# Shaping a nanobody against a YpoC family protein

A phenylalanine sits in a loop near the start of the target, a YpoC family protein from Sporosarcina, at a site otherwise built mostly from helices. The binder is a 120-residue nanobody. All structures and binding effects described here are inferred by computation, and none has been measured.

Target sequence: MMSFHPSRENLESFQNDWIVLKGKLAIAFSEENQKKSDLMREAIGLYHSFISTFTRDVATSDDEGMDIRPLNAKERLRFIEEKMSGRFAFIQLDALFSEAMKKAASQLARIHR

Starting nanobody: QVQLQESGGGLVQPGGSLRLSCTASESLSYVISRGWYRQISGKERELVARIGPMSSGADYSDSVKGRFTITRDNTKNTVYLQMNSLKRGDTAVYYCNAEVYRKLQTVNIWGQGTQVTVSS

Backbone model:
């Protein structure tokens, strides 16, 4: 199976997508919009797309593996899915994105020196 | 339950172009990616192009960069692969794919495949 190469262009693209989607979510939660849960599902999908682009197994990559997954992400995602109509789930998802983006930026800097 | 319907395959001369389409039977939830894979005869299925749930995050295999473009139209639940400057080595069955997140796992949904043949 082929892996995509992580890049600064891809990181910036995901950052921009998250900025747009986060804005829509903030409005949806503020207005108690019926689309909150649909937007959260879209955001969870975006999160996993980002993780899969920037997390590379040692077995499928050269000498430089990359893992941007936040600590305890699996348990935190479980909470988010269970409570996605609540504002705290949105806050937790934003935290996951923020942590993963910091890791991606750091690991890209290590690879590109 | 969700089905992906491909169209646009066919026979084309080297240097020619084709546009593949892939329409989901209903709006997808928890989309991680939409994409195109291909299976060249005698080889394993390989990734060609992948795009995230929004327009950013498109990636391509090295063999198709600069020649193929993946795009999507969420209003039609459709993903497109524009294939330009086709080569005989691009001959394959092309499968569209959707990756969705479900119960903390990735689930892949596949189309039935469409043949692309590049021949003079």

Residues are numbered sequentially along each chain, without an antibody numbering scheme. The phenylalanine is target F4, which initially meets R50 and D59 of the nanobody's CDR2, one of its three binding loops. Every substitution is made in the nanobody, and each trial is compared with the parent sequence, the best design up to that point.

## Trial 1: M54F

M54 in CDR2 rests against target D17, V20 and L21. Replacing it with phenylalanine is predicted to impair binding, and the substitution is dropped. The variant cannot be placed reliably on the target. A rigid ring may fit poorly where flexible methionine can adapt.

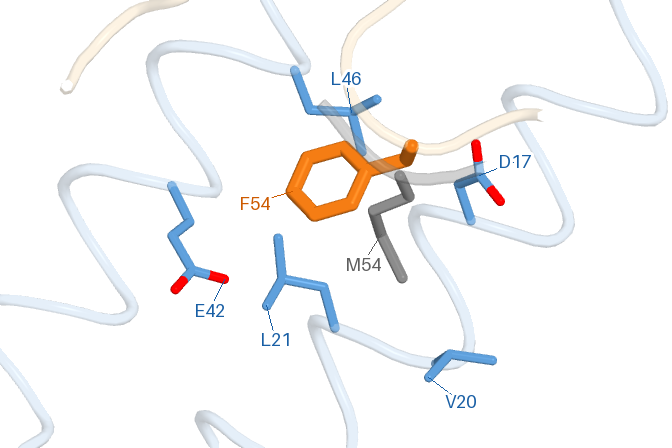
M54F near target D17, V20, L21, E42 and L46, with the old side chain gray, the new one orange and target residues blue. Each close-up shows one of several predicted models, with close polar atoms joined by dashes; only those that persist from model to model count as bonds in the text.

## Trial 2: M54K

The same methionine, beside target D17, V20 and L21, becomes lysine. The modelled interface deteriorates, so M54 stays. Again no dependable pose emerges. Lysine is flexible and might pair with D17, but its charge probably suits the hydrophobic V20 and L21 poorly.

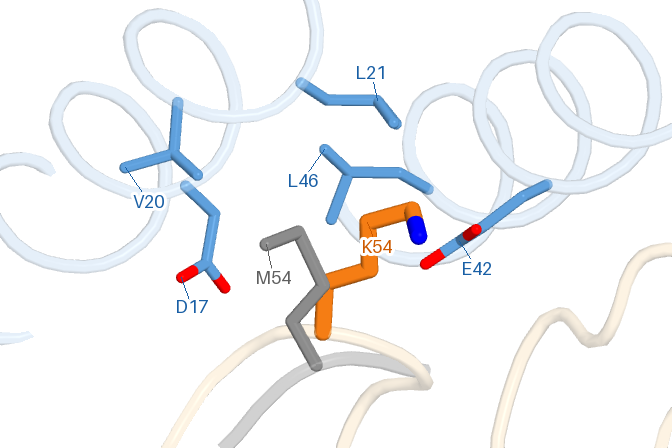
M54K laid onto the parent's pose, with target D17, V20, L21, E42 and L46.

## Trial 3: Y30E

Y30 in CDR1, which touches target R41, I44 and M84, becomes glutamate. This variant is expected to be a stronger binder and becomes the parent sequence. E30 keeps R41 and I44 but loses M84. Its negative charge may complement R41, although it also approaches the like-charged target E81, so the contacts explain the gain only in part.

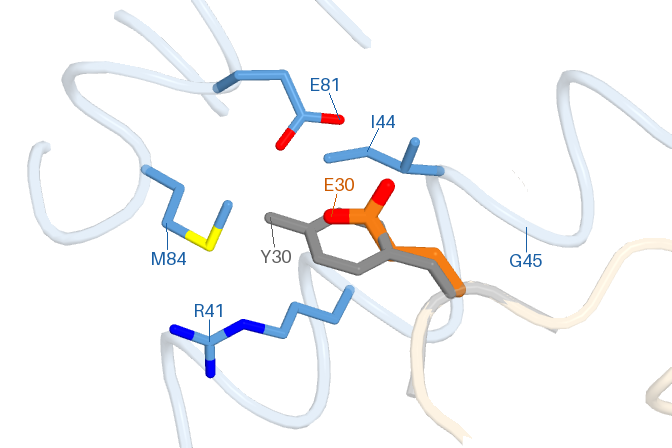
Y30E among target R41, I44, G45, E81 and M84.

## Trial 4: G57I

G57 in CDR2 only grazes target S13. With isoleucine in its place, the modelled interface improves, and I57 is carried forward.

The new side chain reaches target S3, F4, N10, S13 and F14, while binder S29 gains contact with target R41. Hydrogen bonds to target D17 from binder S55 and the S56 backbone are lost. Covering the two phenylalanines with a hydrophobic group plausibly outweighs that cost.

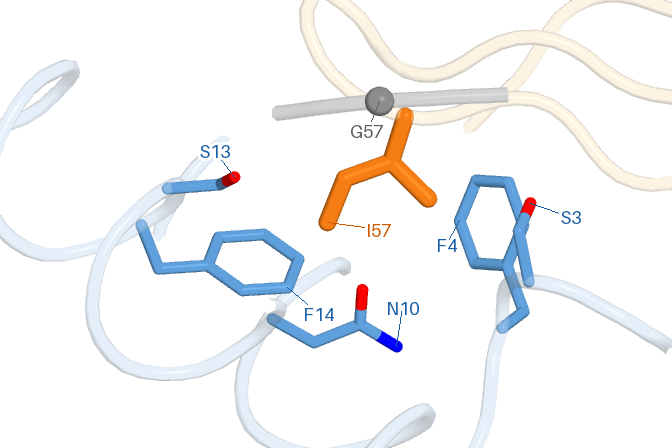
G57I with target S3, F4, N10, S13 and F14.

## Trial 5: Y101L

Y101 in CDR3 lies against target I44 and H48. Leucine here is predicted to impair binding, and the parent sequence stands. L101 retains only H48, and CDR1 also gives up the contacts of S29 with target R41 and E30 with target I44. The broad tyrosine ring may help seat both loops.

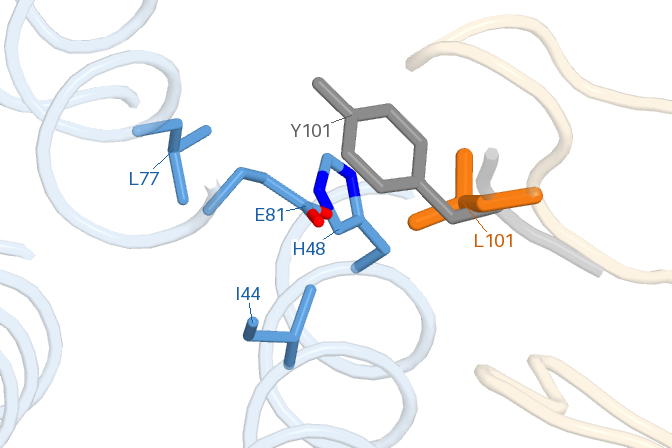
Y101L beside target I44, H48, L77 and E81.

## Trial 6: L104I

L104 in CDR3, now touching target R78, is exchanged for its isomer isoleucine. A weaker binder is expected, so leucine remains. I104 has no consistent contact with the target. Branching next to the backbone may alter the loop's preferred shape.

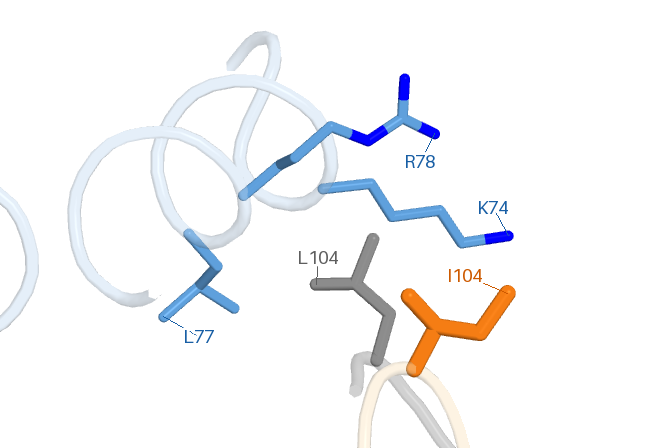
L104I near target K74, L77 and R78.

## Trial 7: E30Y and I32V

Two CDR1 substitutions come together. E30 touches target R41 and I44, shares a backbone hydrogen bond with R41 and lies near E81. I32 touches target H48 and S49, with a backbone hydrogen bond to S49. The pair is predicted to improve binding, and both enter the parent sequence.

Y30 keeps R41 and I44, shedding the like-charge approach to E81 along with the backbone bond. V32 preserves the contacts of isoleucine, while binder L104 loses its hold on target R78. Charge relief or a better fit for valine could contribute, but neither substitution can be credited alone. Reversing Y30E now does not contradict trial 3, because positions 32 and 57 differ.

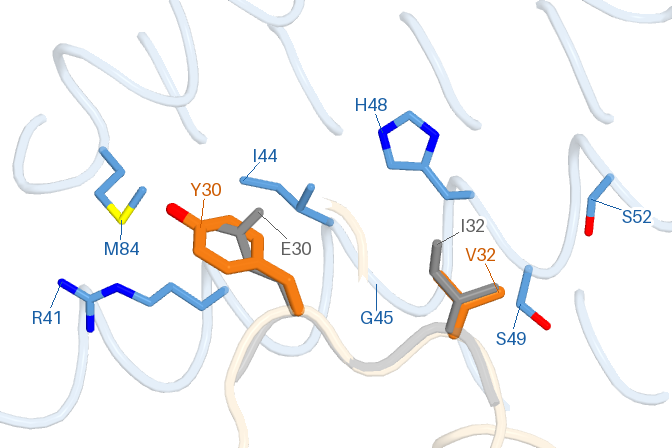
E30Y and I32V with target R41, I44, G45, H48, S49, S52 and M84.

## Trial 8: N108L

N108 in CDR3 touches target M1 and is changed to leucine. Predicted binding is essentially unchanged, and the substitution is not kept. L108 meets target M2 instead, and binder L104 picks up target K74. Trading contacts at a probably mobile chain end seems to offer little.

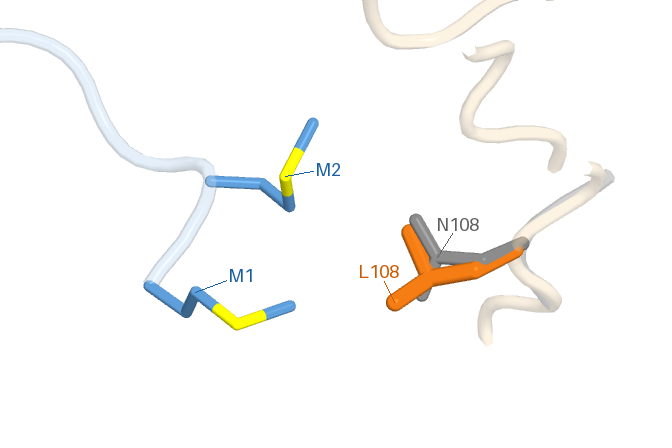
N108L beside target M1 and M2.

## Trial 9: E99R

E99 in CDR3 only brushes target M1. When it becomes arginine, the modelled interface deteriorates sharply, and E99 is retained. R99 finds no lasting partner, binder S33 and I57 lose target F4, and binder R50 loses target S3. The longer, oppositely charged side chain may disturb the surface that receives the target's N-terminal loop.

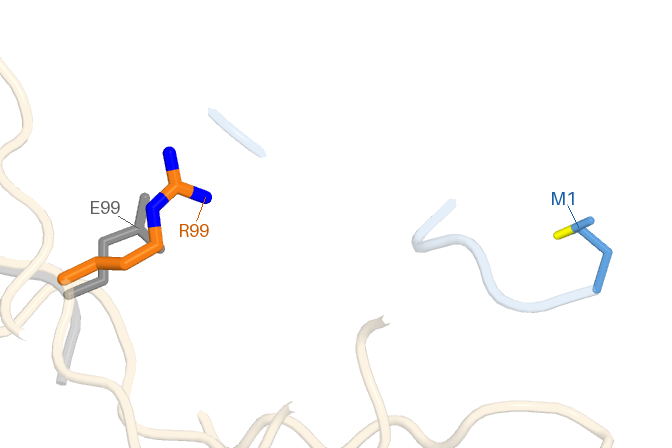
E99R near target M1.

## Trial 10: Y101D

Y101, which now touches target H48 and E81, becomes aspartate. The variant is expected to be a much weaker binder and is set aside. D101 stays against H48 and hydrogen-bonds to it, but brings negative charge close to E81, while binder S33 loses target F4. The new bond apparently cannot repay the repulsion and the missing ring.

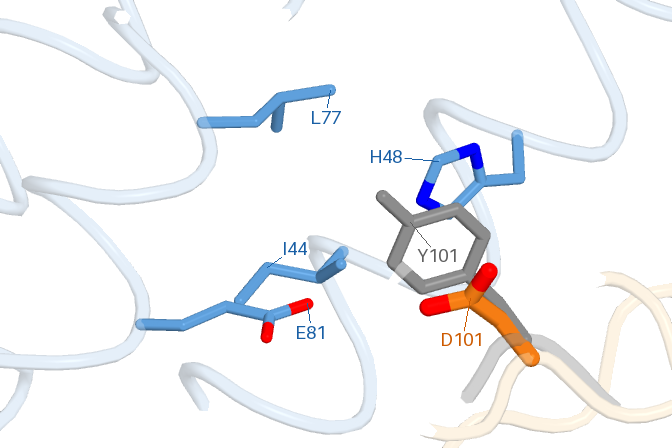
Y101D with target I44, H48, L77 and E81.

## Trial 11: L104G

L104, at this stage in only faint contact with target K74 and R78, becomes glycine. The modelled interface is about as good as before, and the parent sequence is unchanged. G104 makes no steady contact, so leucine appears to contribute little here. The isoleucine penalty in trial 6 may therefore reflect branching, or the different parent, more than a lost contact.

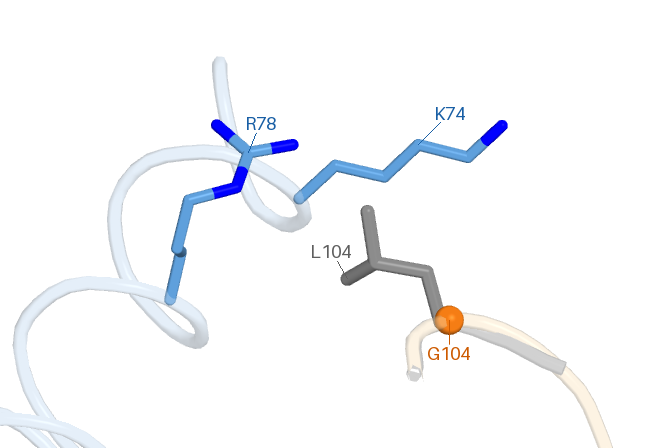
L104G near target K74 and R78.

## Trial 12: G52D

G52 in CDR2 makes only slight contact with target F4. Aspartate is predicted to impair binding severely, so glycine stays. No trustworthy pose is found. There may be too little room for a charged side chain, or the loop may need backbone angles that glycine adopts most easily.

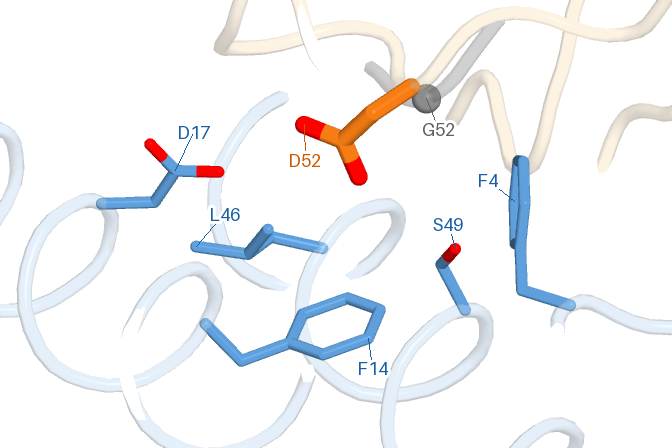
G52D laid onto the parent's pose, with target F4, F14, D17, L46 and S49.

## Trial 13: V31S

V31 in CDR1 lies at the edge of contact with target G45 and L46. With serine there, the modelled interface deteriorates greatly, and the variant is discarded. It has no reliable placement. Such light contacts do not explain the loss, and valine may instead support the shape of CDR1.

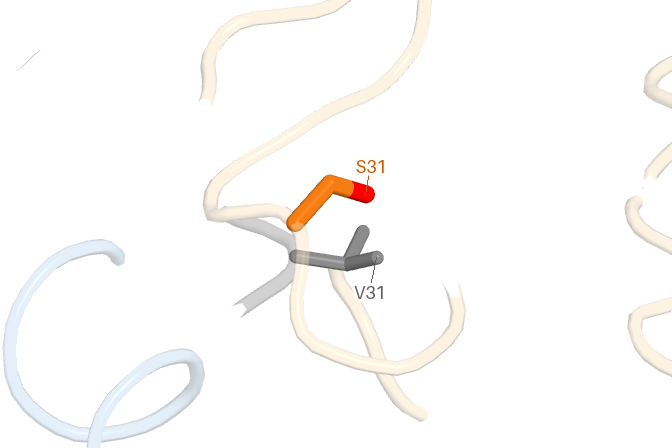
V31S, with no target residue close enough to be drawn.

## Trial 14: S29G and Y101P

S29 in CDR1 touches target R41, and Y101 in CDR3 touches target H48 and E81. Changing them to glycine and proline is expected to give a far weaker binder, and neither is kept. The complex cannot be modelled with confidence. Glycine could loosen CDR1, while proline removes the ring and constrains CDR3, but their effects cannot be separated.

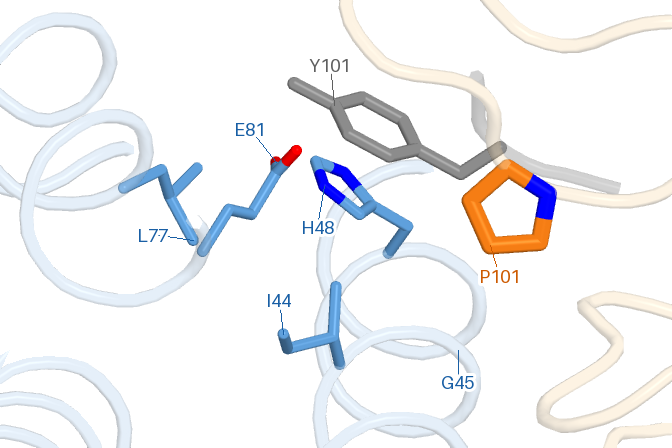
Y101P laid onto the parent's pose, with target I44, G45, H48, L77 and E81.

## Trial 15: V31Q

V31, with its marginal contacts to target G45 and L46, now becomes glutamine. Binding is predicted to be greatly impaired, and valine remains. Q31 grazes the same residues, so contacts again offer no explanation. Since both a smaller and a longer polar residue fare badly, a compact hydrophobic side chain may be needed within the nanobody itself.

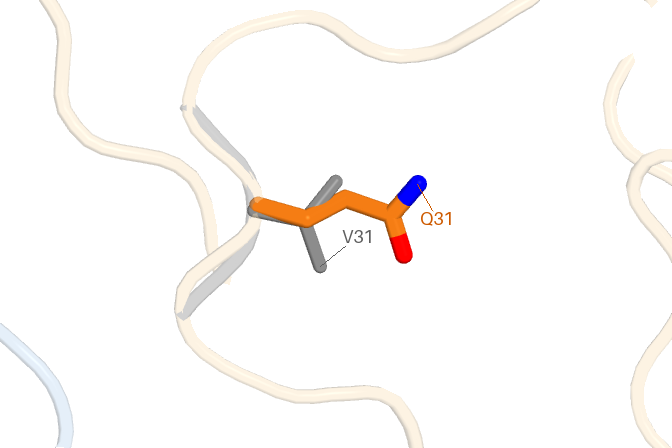
V31Q, with no target residue near enough to be shown.

## Trial 16: Y30H

Y30, against target R41 and I44, is replaced by histidine. The modelled interface deteriorates markedly, leaving Y30 in place. H30 touches the same residues, although binder R50 loses target S3. These contacts scarcely account for so large an effect. Glutamate serves here in earlier parents, so the loss of tyrosine's bulk is unlikely to be the whole reason.

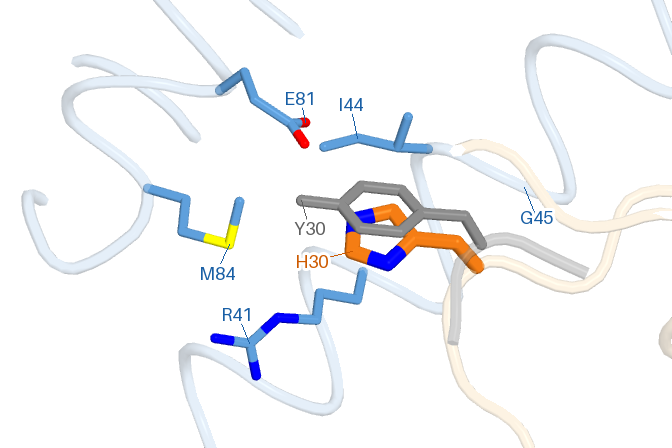
Y30H among target R41, I44, G45, E81 and M84.

## Trial 17: M54F

M54 still touches target D17, V20 and L21, and phenylalanine is tried in the current parent sequence. A much weaker binder is expected, so methionine is kept. This time a pose is available: F54 retains D17 and V20 but exchanges L21 for target E42, while binder D59 gains target S3. The ring seems unable to follow methionine's path, and meets an acidic residue instead of a hydrophobic one.

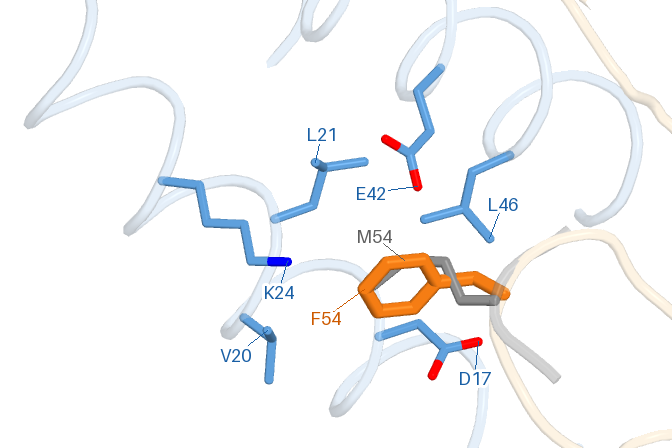
M54F with target D17, V20, L21, K24, E42 and L46.

## Trial 18: I57F

I57 sits against target F4, S13 and F14. Enlarging it to phenylalanine is predicted to impair binding, and isoleucine stays. F57 keeps those partners and adds target N10, while binder L104 gains target K74. More contact need not mean a better fit, and the ring may be too bulky or too flat for this spot.

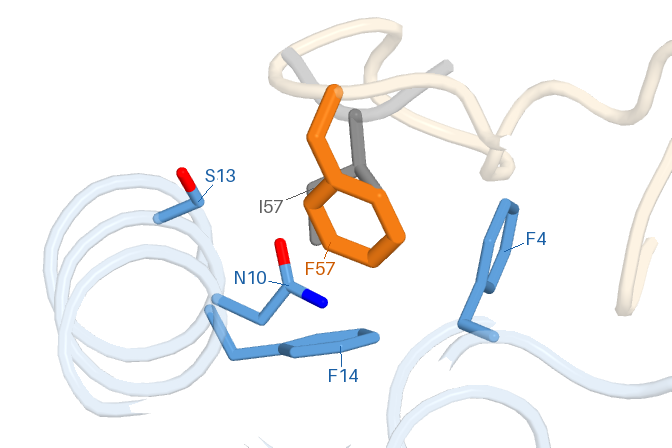
I57F with target F4, N10, S13 and F14.

## The resulting design

The best design is that of trial 7, which differs from the start by I32V and G57I. It is expected to be a far stronger binder than the starting nanobody, and its interface is modelled with confidence.

Final nanobody: QVQLQESGGGLVQPGGSLRLSCTASESLSYVVSRGWYRQISGKERELVARIGPMSSIADYSDSVKGRFTITRDNTKNTVYLQMNSLKRGDTAVYYCNAEVYRKLQTVNIWGQGTQVTVSS

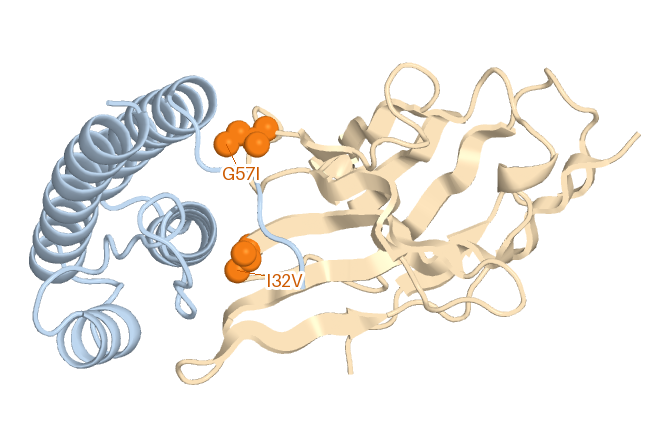
The final complex, with the target pale blue, the nanobody pale orange and the side chains that differ from the start as orange spheres.

## What the predictions favor

Around target F4 and F14, the predictions favor a branched aliphatic side chain at binder position 57, with isoleucine preferred to glycine or phenylalanine. Binder S33, R50 and D59 also surround F4, and R50 hydrogen-bonds to the backbone of target M2. Target D17, V20 and L21 are best served by flexible, uncharged methionine at binder position 54, with S56 hydrogen-bonding to D17.

Along target R41 to S49, the favored arrangement has binder Y30 against R41 and I44, V32 against H48 and S49, and P53 against L46 and S49. The support for Y30 and V32 comes from their introduction as a pair. Tyrosine at binder position 101, spanning target H48 and E81, is preferred to leucine and strongly preferred to aspartate.

Binder V31, G52 and E99 are best preserved despite their slight contacts, whereas L104G and N108L make little predicted difference. The substitutions to avoid are histidine at 30, polar residues at 31, aspartate at 52 or 101, a ring or positive charge at 54, arginine at 99 and isoleucine at 104.